Redesigning a minibinder for a Legionella phosphoesterase domain

The starting design is a helical minibinder of 81 residues. It rests mainly through its first and third helices against its target, a Swiss Army Knife 2H phosphoesterase domain-containing protein from Legionella. All structures and binding outcomes here are computed predictions, with none measured in an experiment.

Target sequence: MKEHFEQYNMIHLSCKTALNKAGTLKTEGLLEQCDNYCYLKIDDDYIHLIYPILSAHYDVDKPDYFRLPEDVGAHISVIYPEENVTLNREHIGQKHFFRVDGLIKAKFGLKEYFVLSVTSPTLAVFRQKYYLDPKPTFKGQQVVFHITVGVRTEPDNIIIE

Starting binder: SEEDKFFKDYAKKVGNAFVPDPELRKLLEKLVEKILKNPELKKKMLELFDKITDAADAGPREETKKAAQEFVDALKEIEKQ

A model of the two together, with the target as the first chain:
Amino acid sequence: MKEHFEQYNMIHLSCKTALNKAGTLKTEGLLEQCDNYCYLKIDDDYIHLIYPILSAHYDVDKPDYFRLPEDVGAHISVIYPEENVTLNREHIGQKHFFRVDGLIKAKFGLKEYFVLSVTSPTLAVFRQKYYLDPKPTFKGQQVVFHITVGVRTEPDNIIIE
Amino acid sequence: SEEDKFFKDYAKKVGNAFVPDPELRKLLEKLVEKILKNPELKKKMLELFDKITDAADAGPREETKKAAQEFVDALKEIEKQ
Repeated sequence: MKEHFEQYNMIHLSCKTALNKAGTLKTEGLLEQCDNYCYLKIDDDYIHLIYPILSAHYDVDKPDYFRLPEDVGAHISVIYPEENVTLNREHIGQKHFFRVDGLIKAKFGLKEYFVLSVTSPTLAVFRQKYYLDPKPTFKGQQVVFHITVGVRTEPDNIIIE
Repeated sequence: SEEDKFFKDYAKKVGNAFVPDPELRKLLEKLVEKILKNPELKKKMLELFDKITDAADAGPREETKKAAQEFVDALKEIEKQ
């Protein structure tokens, strides 16, 4: 479909209650790895405390990051598995910092992602050590660093029969 | 085209990351042009790529392996057509 190909469209959201709550949380995390997926593990309260605020204003589901014990929880994706990088385990446990820039909604295929956009110069430099663009690639498109706090699936497949 | 380049790049990345068998990755490369000529196959394949990446984004899950196998099964079915 044409929408899957096009550059994702970010829509800025002005939910002050959610942004104020984000401002009370730690802006740091530890690098973690599973297989070829590298992410910054952050305070789970980014999802546990912010998702309920979003669900009061939007038709949105909680991200499915807490279902299994090995699930990542709240995180910032640093290097996606499809970026095909062999990661050096020496980086596991490194601390990185970020700044929350805002709340945005972006659509990829049949899903809308509600995310806190973030800036982290040290994560961008980390990616460049692996000869990657400073921005991650997700579902074939460059994205800003972000914390996914809500997801909405388009209803067309769910409502048939 | 730009859409074809996007598909080829995405397919190659998903194949390299989630399909360990190099013969199956070669099958994907063989079938890519056939898939691109058929909008319904292209859509189905993109949905499978998204399913794999969505599952992998949550952690090391059996759902990722299952989605990757679903992708492989789809390739084998396309080869028969």

The binder's first helix lies along target Pro81, Glu82 and Lys139. Its third helix runs past target Lys111 toward Tyr37 and His75, and the following loop and fourth helix meet the target loop from Asp64 to Val72. Each variant replaces binder residues in the template, meaning the best design so far, and is judged against it.

1. What does lysine do in place of Pro60, a loop residue resting against target Cys34 and Glu70? The variant is inferior by the score and is set aside. The lysine forms salt bridges with target Asp64 and Asp71, but other contacts rearrange, and binder Ala58 loses its backbone hydrogen bond to target Val72. Such losses may outweigh the new charge pairs.

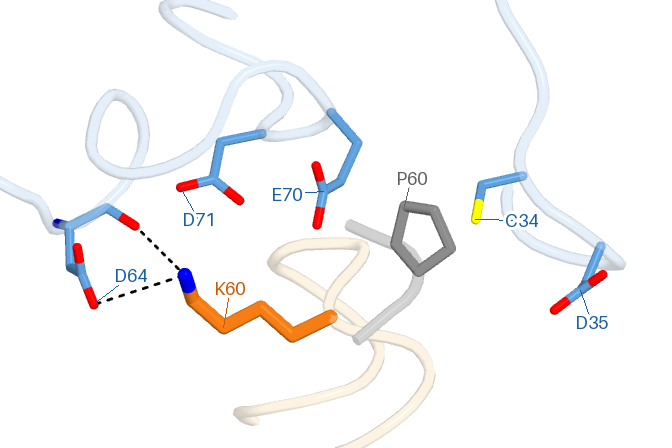
Lysine (orange) in place of Pro60 (gray), with target residues including Cys34, Asp64 and Asp71 in blue. Throughout, dashed lines are the polar contacts of just the one model drawn; the text follows the consensus of the predictions, so the two can differ.

2. How does leucine fare in place of Gly59, which grazes target Cys34 and Val72 from the same loop? It brings a predicted loss, so glycine stays. The binder can no longer be placed reliably, perhaps because this turn needs glycine's small size or backbone freedom.

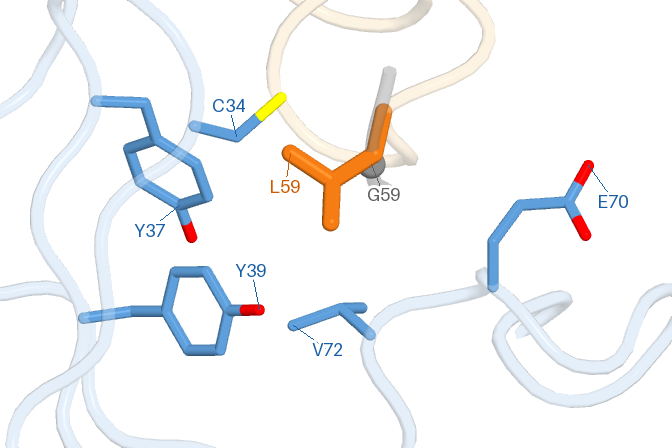
Leucine in place of Gly59, with target Cys34, Glu70 and Val72.

3. What follows from arginine in place of Asp50, which lies against target Lys139 from the third helix? The predicted loss is large, and the template stands. No dependable binding arrangement emerges. A long, positive side chain is probably unwelcome beside the target's lysine.

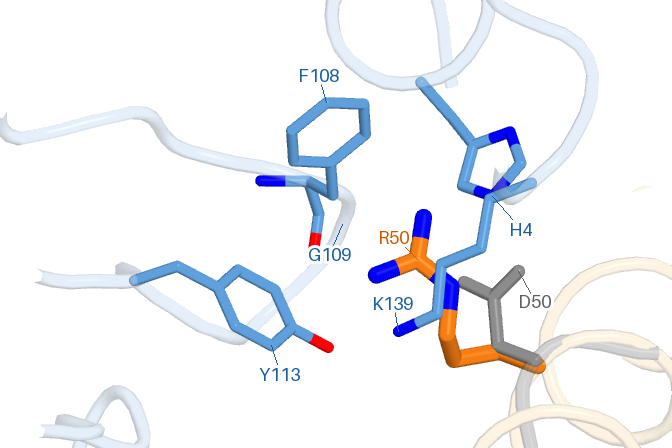
Arginine in place of Asp50, overlaid on the earlier pose, with target Phe108, Tyr113 and Lys139.

4. One helical turn along, binder Asp54 forms salt bridges with target Lys111 and Lys139 and a hydrogen bond with Tyr113. What happens with proline in its place? This variant is far inferior by the score and is dropped. Its position on the target is uncertain. Proline removes the negative charge and tends to break helices, and either effect could be responsible.

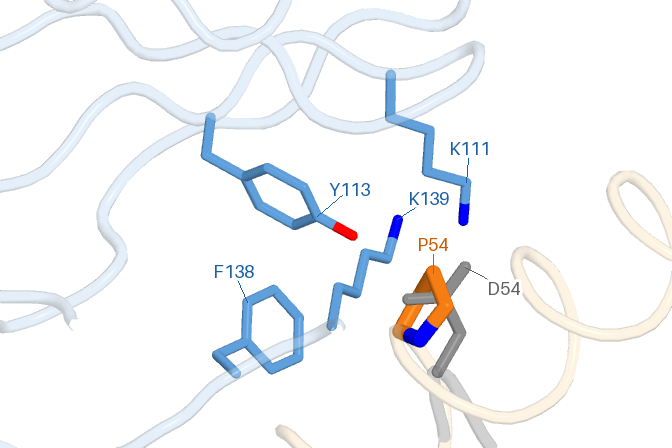
Proline in place of Asp54, with target Lys111, Tyr113 and Lys139.

5. What if the third helix takes glutamate in place of Leu46, asparagine in place of Asp54 and leucine in place of Ala58? Leu46 brushes target Met1, Asp54 pairs with the target lysines, and Ala58 meets target Tyr65 and the backbone of Val72. A large predicted loss leaves the template unchanged. The modelled complex is unreliable; lost charge at position 54 or crowding at 58 is plausible, but neither is tested separately.

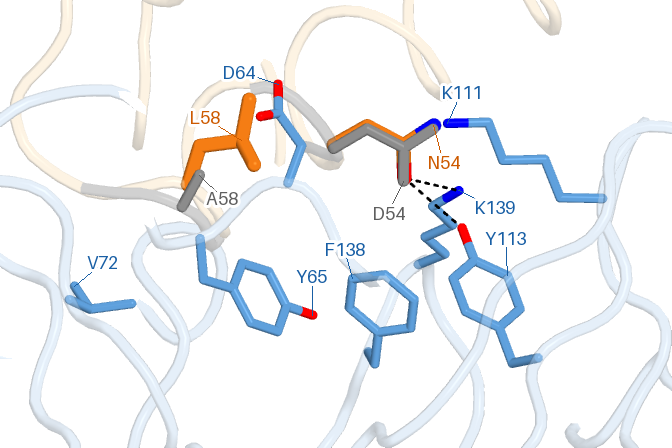
Asparagine in place of Asp54 and leucine in place of Ala58, with target Tyr65, Val72, Lys111 and Lys139.

6. Does anything change with glutamine in place of Glu47, a third-helix residue without a consistent target partner? The variant is superior by the score and becomes the template. Glutamine only skims target Leu110, too faint a contact to explain the predicted gain.

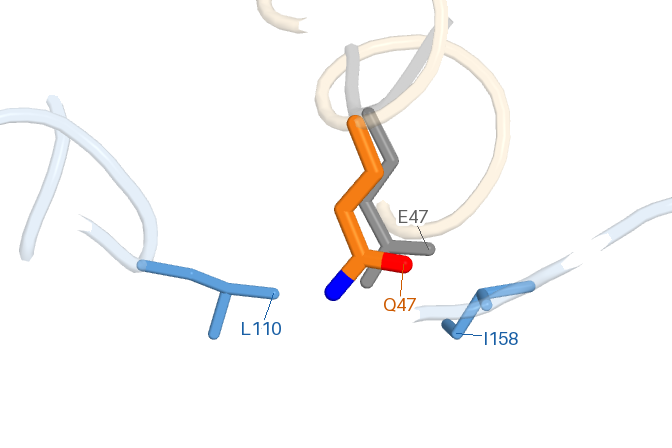
Glutamine in place of Glu47, with target Leu110 and Ile158.

7. How about lysine in place of Ala56, which lightly touches target Tyr37 and Pro81 from the third helix? The result is a large predicted loss, so alanine remains. The binder finds no clear placement, which suggests that a long, charged side chain fits poorly near these rings.

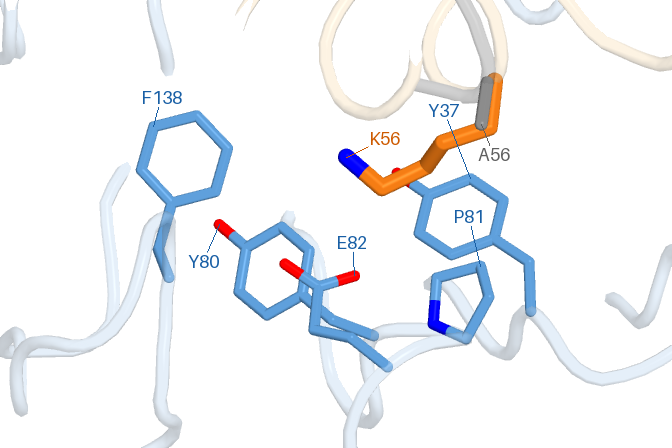
Lysine in place of Ala56, with target Tyr37, Tyr80 and Pro81.

8. Next door, binder Asp57 hydrogen-bonds to target Tyr37, His75 and Ser77. What does methionine do in its place? It is inferior by the score and is not kept. Methionine settles against target Tyr37, Tyr80, Pro81 and Phe138, while the binder's first helix loses some contacts. The added nonpolar packing apparently fails to repay those losses and the missing hydrogen bonds.

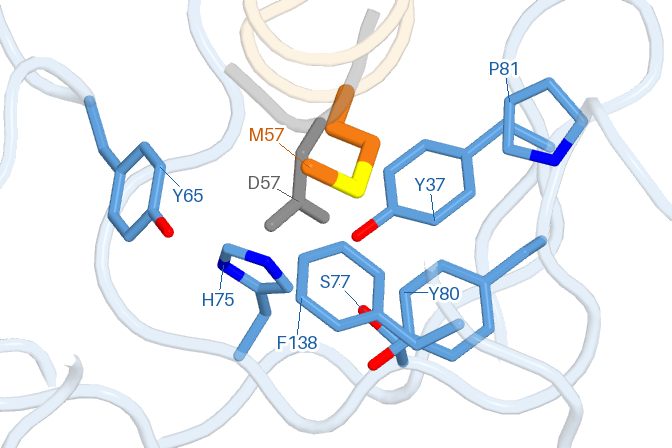
Methionine in place of Asp57, with target Tyr37, His75, Ser77, Tyr80 and Phe138.

9. What comes of combining isoleucine in place of Asn16, methionine in place of Lys42 and aspartate in place of Glu63? Asn16 in the first helix grazes target Asn84, Lys42 in the third has no regular partner, and Glu63 in the fourth forms a salt bridge with target Arg67. The combination is far inferior by the score and is discarded. With no trustworthy structure, the cause stays open, though a shorter acid might reach the arginine less easily.

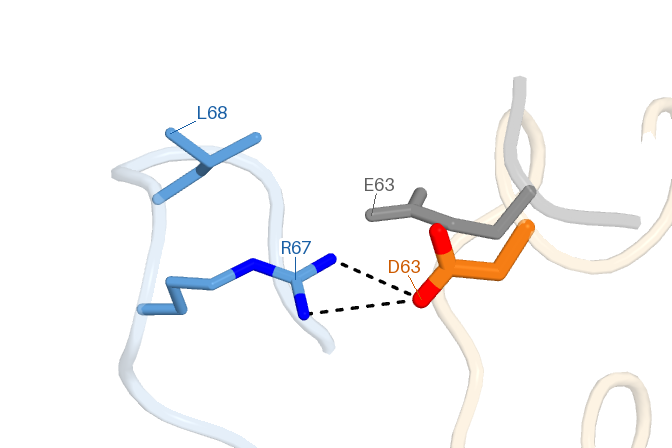
Aspartate in place of Glu63, with target Arg67 and Leu68.

10. How does the third helix take to arginine in place of Lys43, which in this template just reaches target Ile158? The two designs are about level by the score, and the template is retained. Arginine makes a salt bridge with target Asp156, so a new charge pair need not bring a predicted gain.

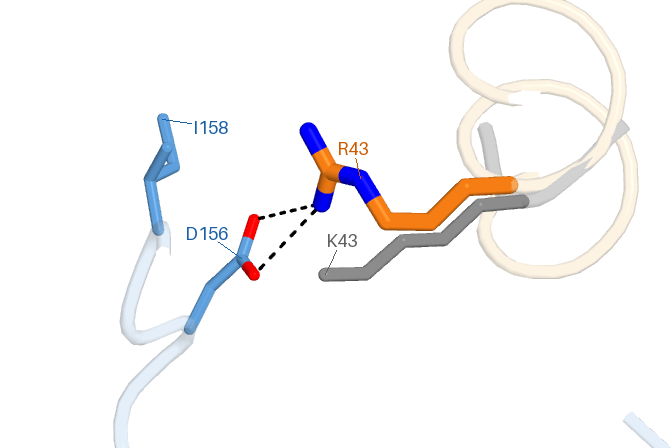
Arginine in place of Lys43, with target Asp156 and Ile158.

11. What is the effect of leucine in place of Asn16, the first-helix residue at the edge of target Asn84? A large predicted loss keeps asparagine in the template. The binder's placement becomes doubtful, which so light a contact hardly explains. Both variants with a branched, nonpolar residue here fare badly, hinting at a preference for a polar one.

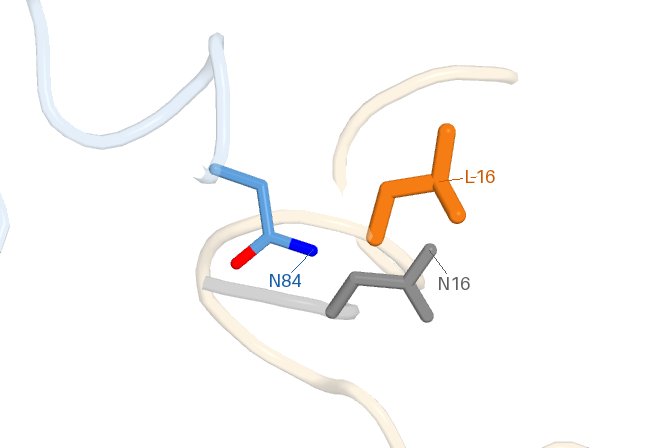
Leucine in place of Asn16, with target Asn84.

12. What happens with asparagine in place of Asp9, glycine in place of Lys13 and arginine in place of Lys43? In the first helix, Asp9 has no lasting target contact, while Lys13 meets target Glu82 and bonds through its backbone to target Asn84. Lys43 brushes target Ile158. Far superior by the score, this variant becomes the template. The binder shifts: Asn9 meets target Gly140, Gly13 only skims target Glu82, and Phe6 moves onto target Phe108, Gly109 and Lys139. Binder Arg43 lies against target Leu110, pairs with Glu154 and hydrogen-bonds to the backbone of Pro155. Since that arginine alone makes little difference, the predicted gain probably depends on one or both first-helix replacements, perhaps acting together with it.

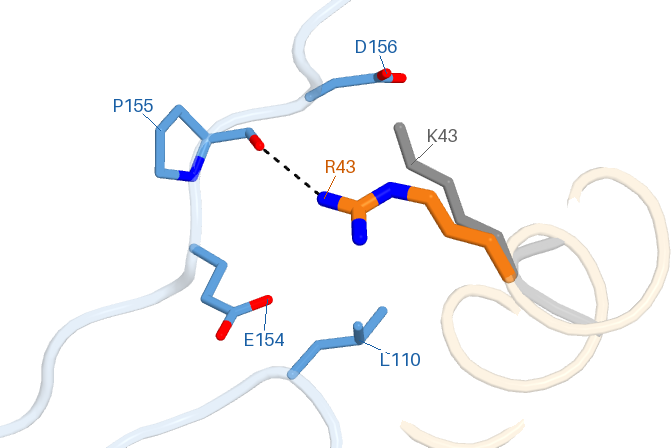
Arginine in place of Lys43, with the old binder overlaid on the new pose beside target Leu110, Glu154, Pro155 and Asp156.

13. How does this template respond to lysine in place of Gly13, methionine in place of Asp50 and leucine in place of Gly59? Gly13 skims target Glu82, Asp50 touches target Lys111 and pairs with Lys139, and Gly59 grazes target Cys34 and Glu70 through Val72. The predicted loss is large, and none of the replacements is kept. No convincing complex forms. Leucine at 59 is unfavorable alone in an earlier template, and losing the acid at 50 may add to the cost.

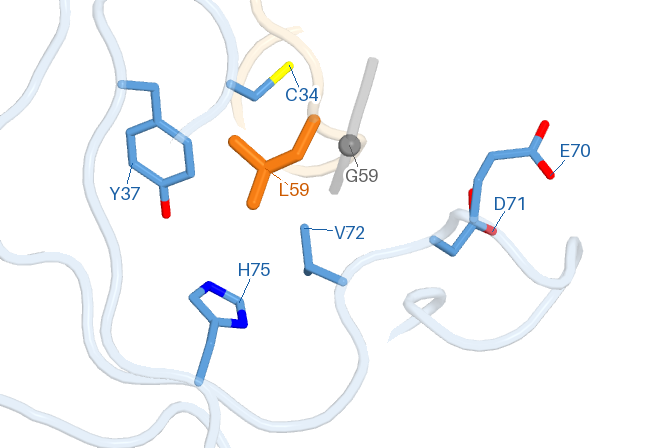
Leucine in place of Gly59, with target Cys34, Glu70, Asp71 and Val72.

14. What does arginine in place of Asp50 do in the shifted pose, where the aspartate lies against target Lys111 and forms a salt bridge with Lys139? Again it is far inferior by the score, and aspartate stays. The binding geometry is unresolved, but every variant lacking this acid fares badly, consistent with the target lysines favoring a negative partner.

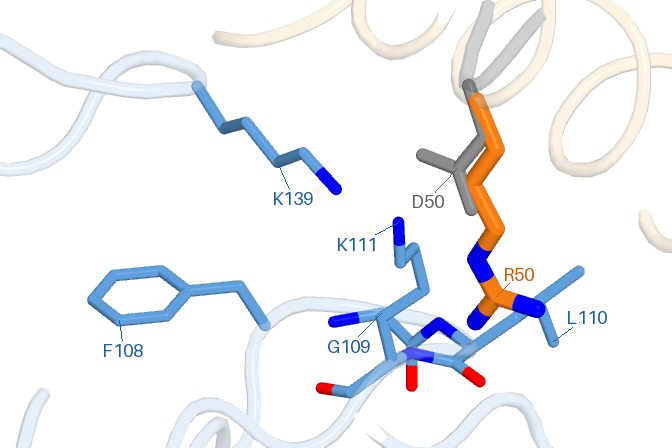
Arginine in place of Asp50, overlaid on the earlier pose, with target Lys111 and Lys139.

15. What about arginine in place of Pro60, still resting against target Cys34 and Glu70? This brings a predicted gain and is carried forward. Arginine forms salt bridges with target Asp64 and Asp71, bonds to the Asp64 backbone and lies along Leu68, despite the like charge of target Arg67 nearby. Binder Arg61 leaves target Asp64 for Cys34 and Asp35, so the two arginines may profit from dividing the acids between them. Lysine at 60 makes the same salt bridges yet loses ground; the difference could lie in arginine's broader charged group or in the changed template.

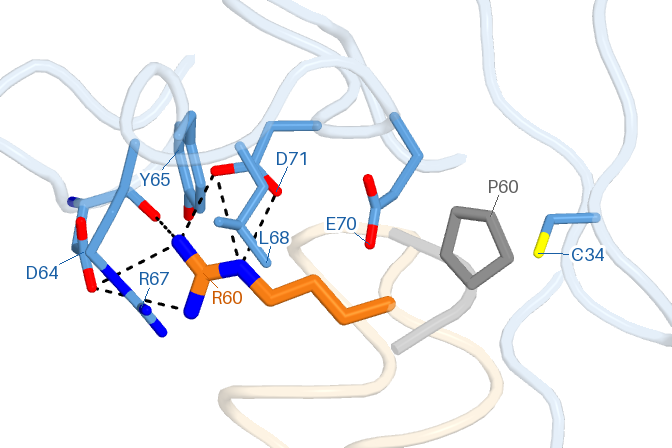
Arginine in place of Pro60, with target Asp64, Arg67, Leu68 and Asp71.

16. What results from tyrosine in place of Phe18, whose ring sits against target Pro81 from the first helix? The score is essentially unchanged, and phenylalanine is retained. Tyrosine keeps the same contact, suggesting that its hydroxyl adds little.

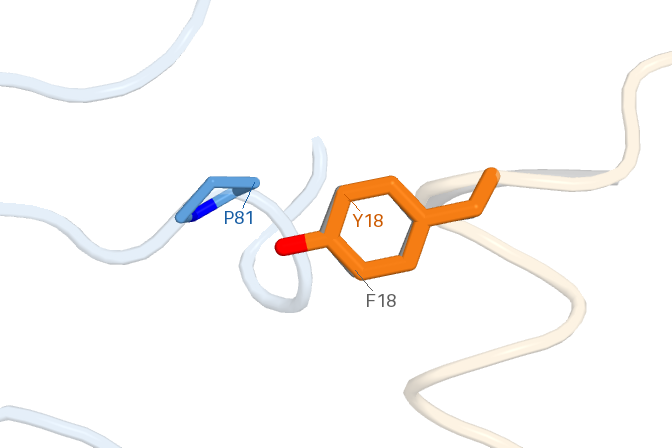
Tyrosine in place of Phe18, with target Pro81.

The best design is variant 15, carrying Asn9, Gly13, Arg43, Gln47 and Arg60. It is far superior to the start by the score, and its interface is predicted with confidence.

Final binder: SEEDKFFKNYAKGVGNAFVPDPELRKLLEKLVEKILKNPELKRKMLQLFDKITDAADAGRREETKKAAQEFVDALKEIEKQ

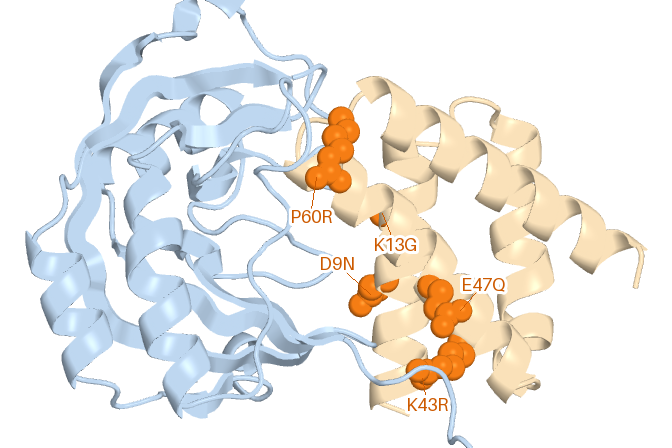
The final complex, with the target pale blue, the binder pale orange and side chains that differ from the start as orange spheres.

The predictions favor a binder that matches the target's separate charged patches. Acids at binder positions 50 and 54 face target Lys139 and Lys111, and glutamate at 63 faces target Arg67. Arginines at binder positions 60 and 61 engage target Asp64, Asp71 and Asp35, while binder Arg43 and Gln47 reach target Glu154 and Asp156. Along the first helix, aromatic rings at 6, 10 and 18 cover target Phe108, Lys139 and Pro81, in a pose that arrives with binder Asn9, Gly13 and Arg43 as a set.

The predictions also favor keeping binder positions 56 and 59 small and position 16 polar. Aspartate is preferred to methionine at 57, although it is not among the final design's main contacts. The changes to avoid are positive charge at 50, proline at 54, and bulky side chains at 56 or 59, where a light contact does not mean there is room to spare.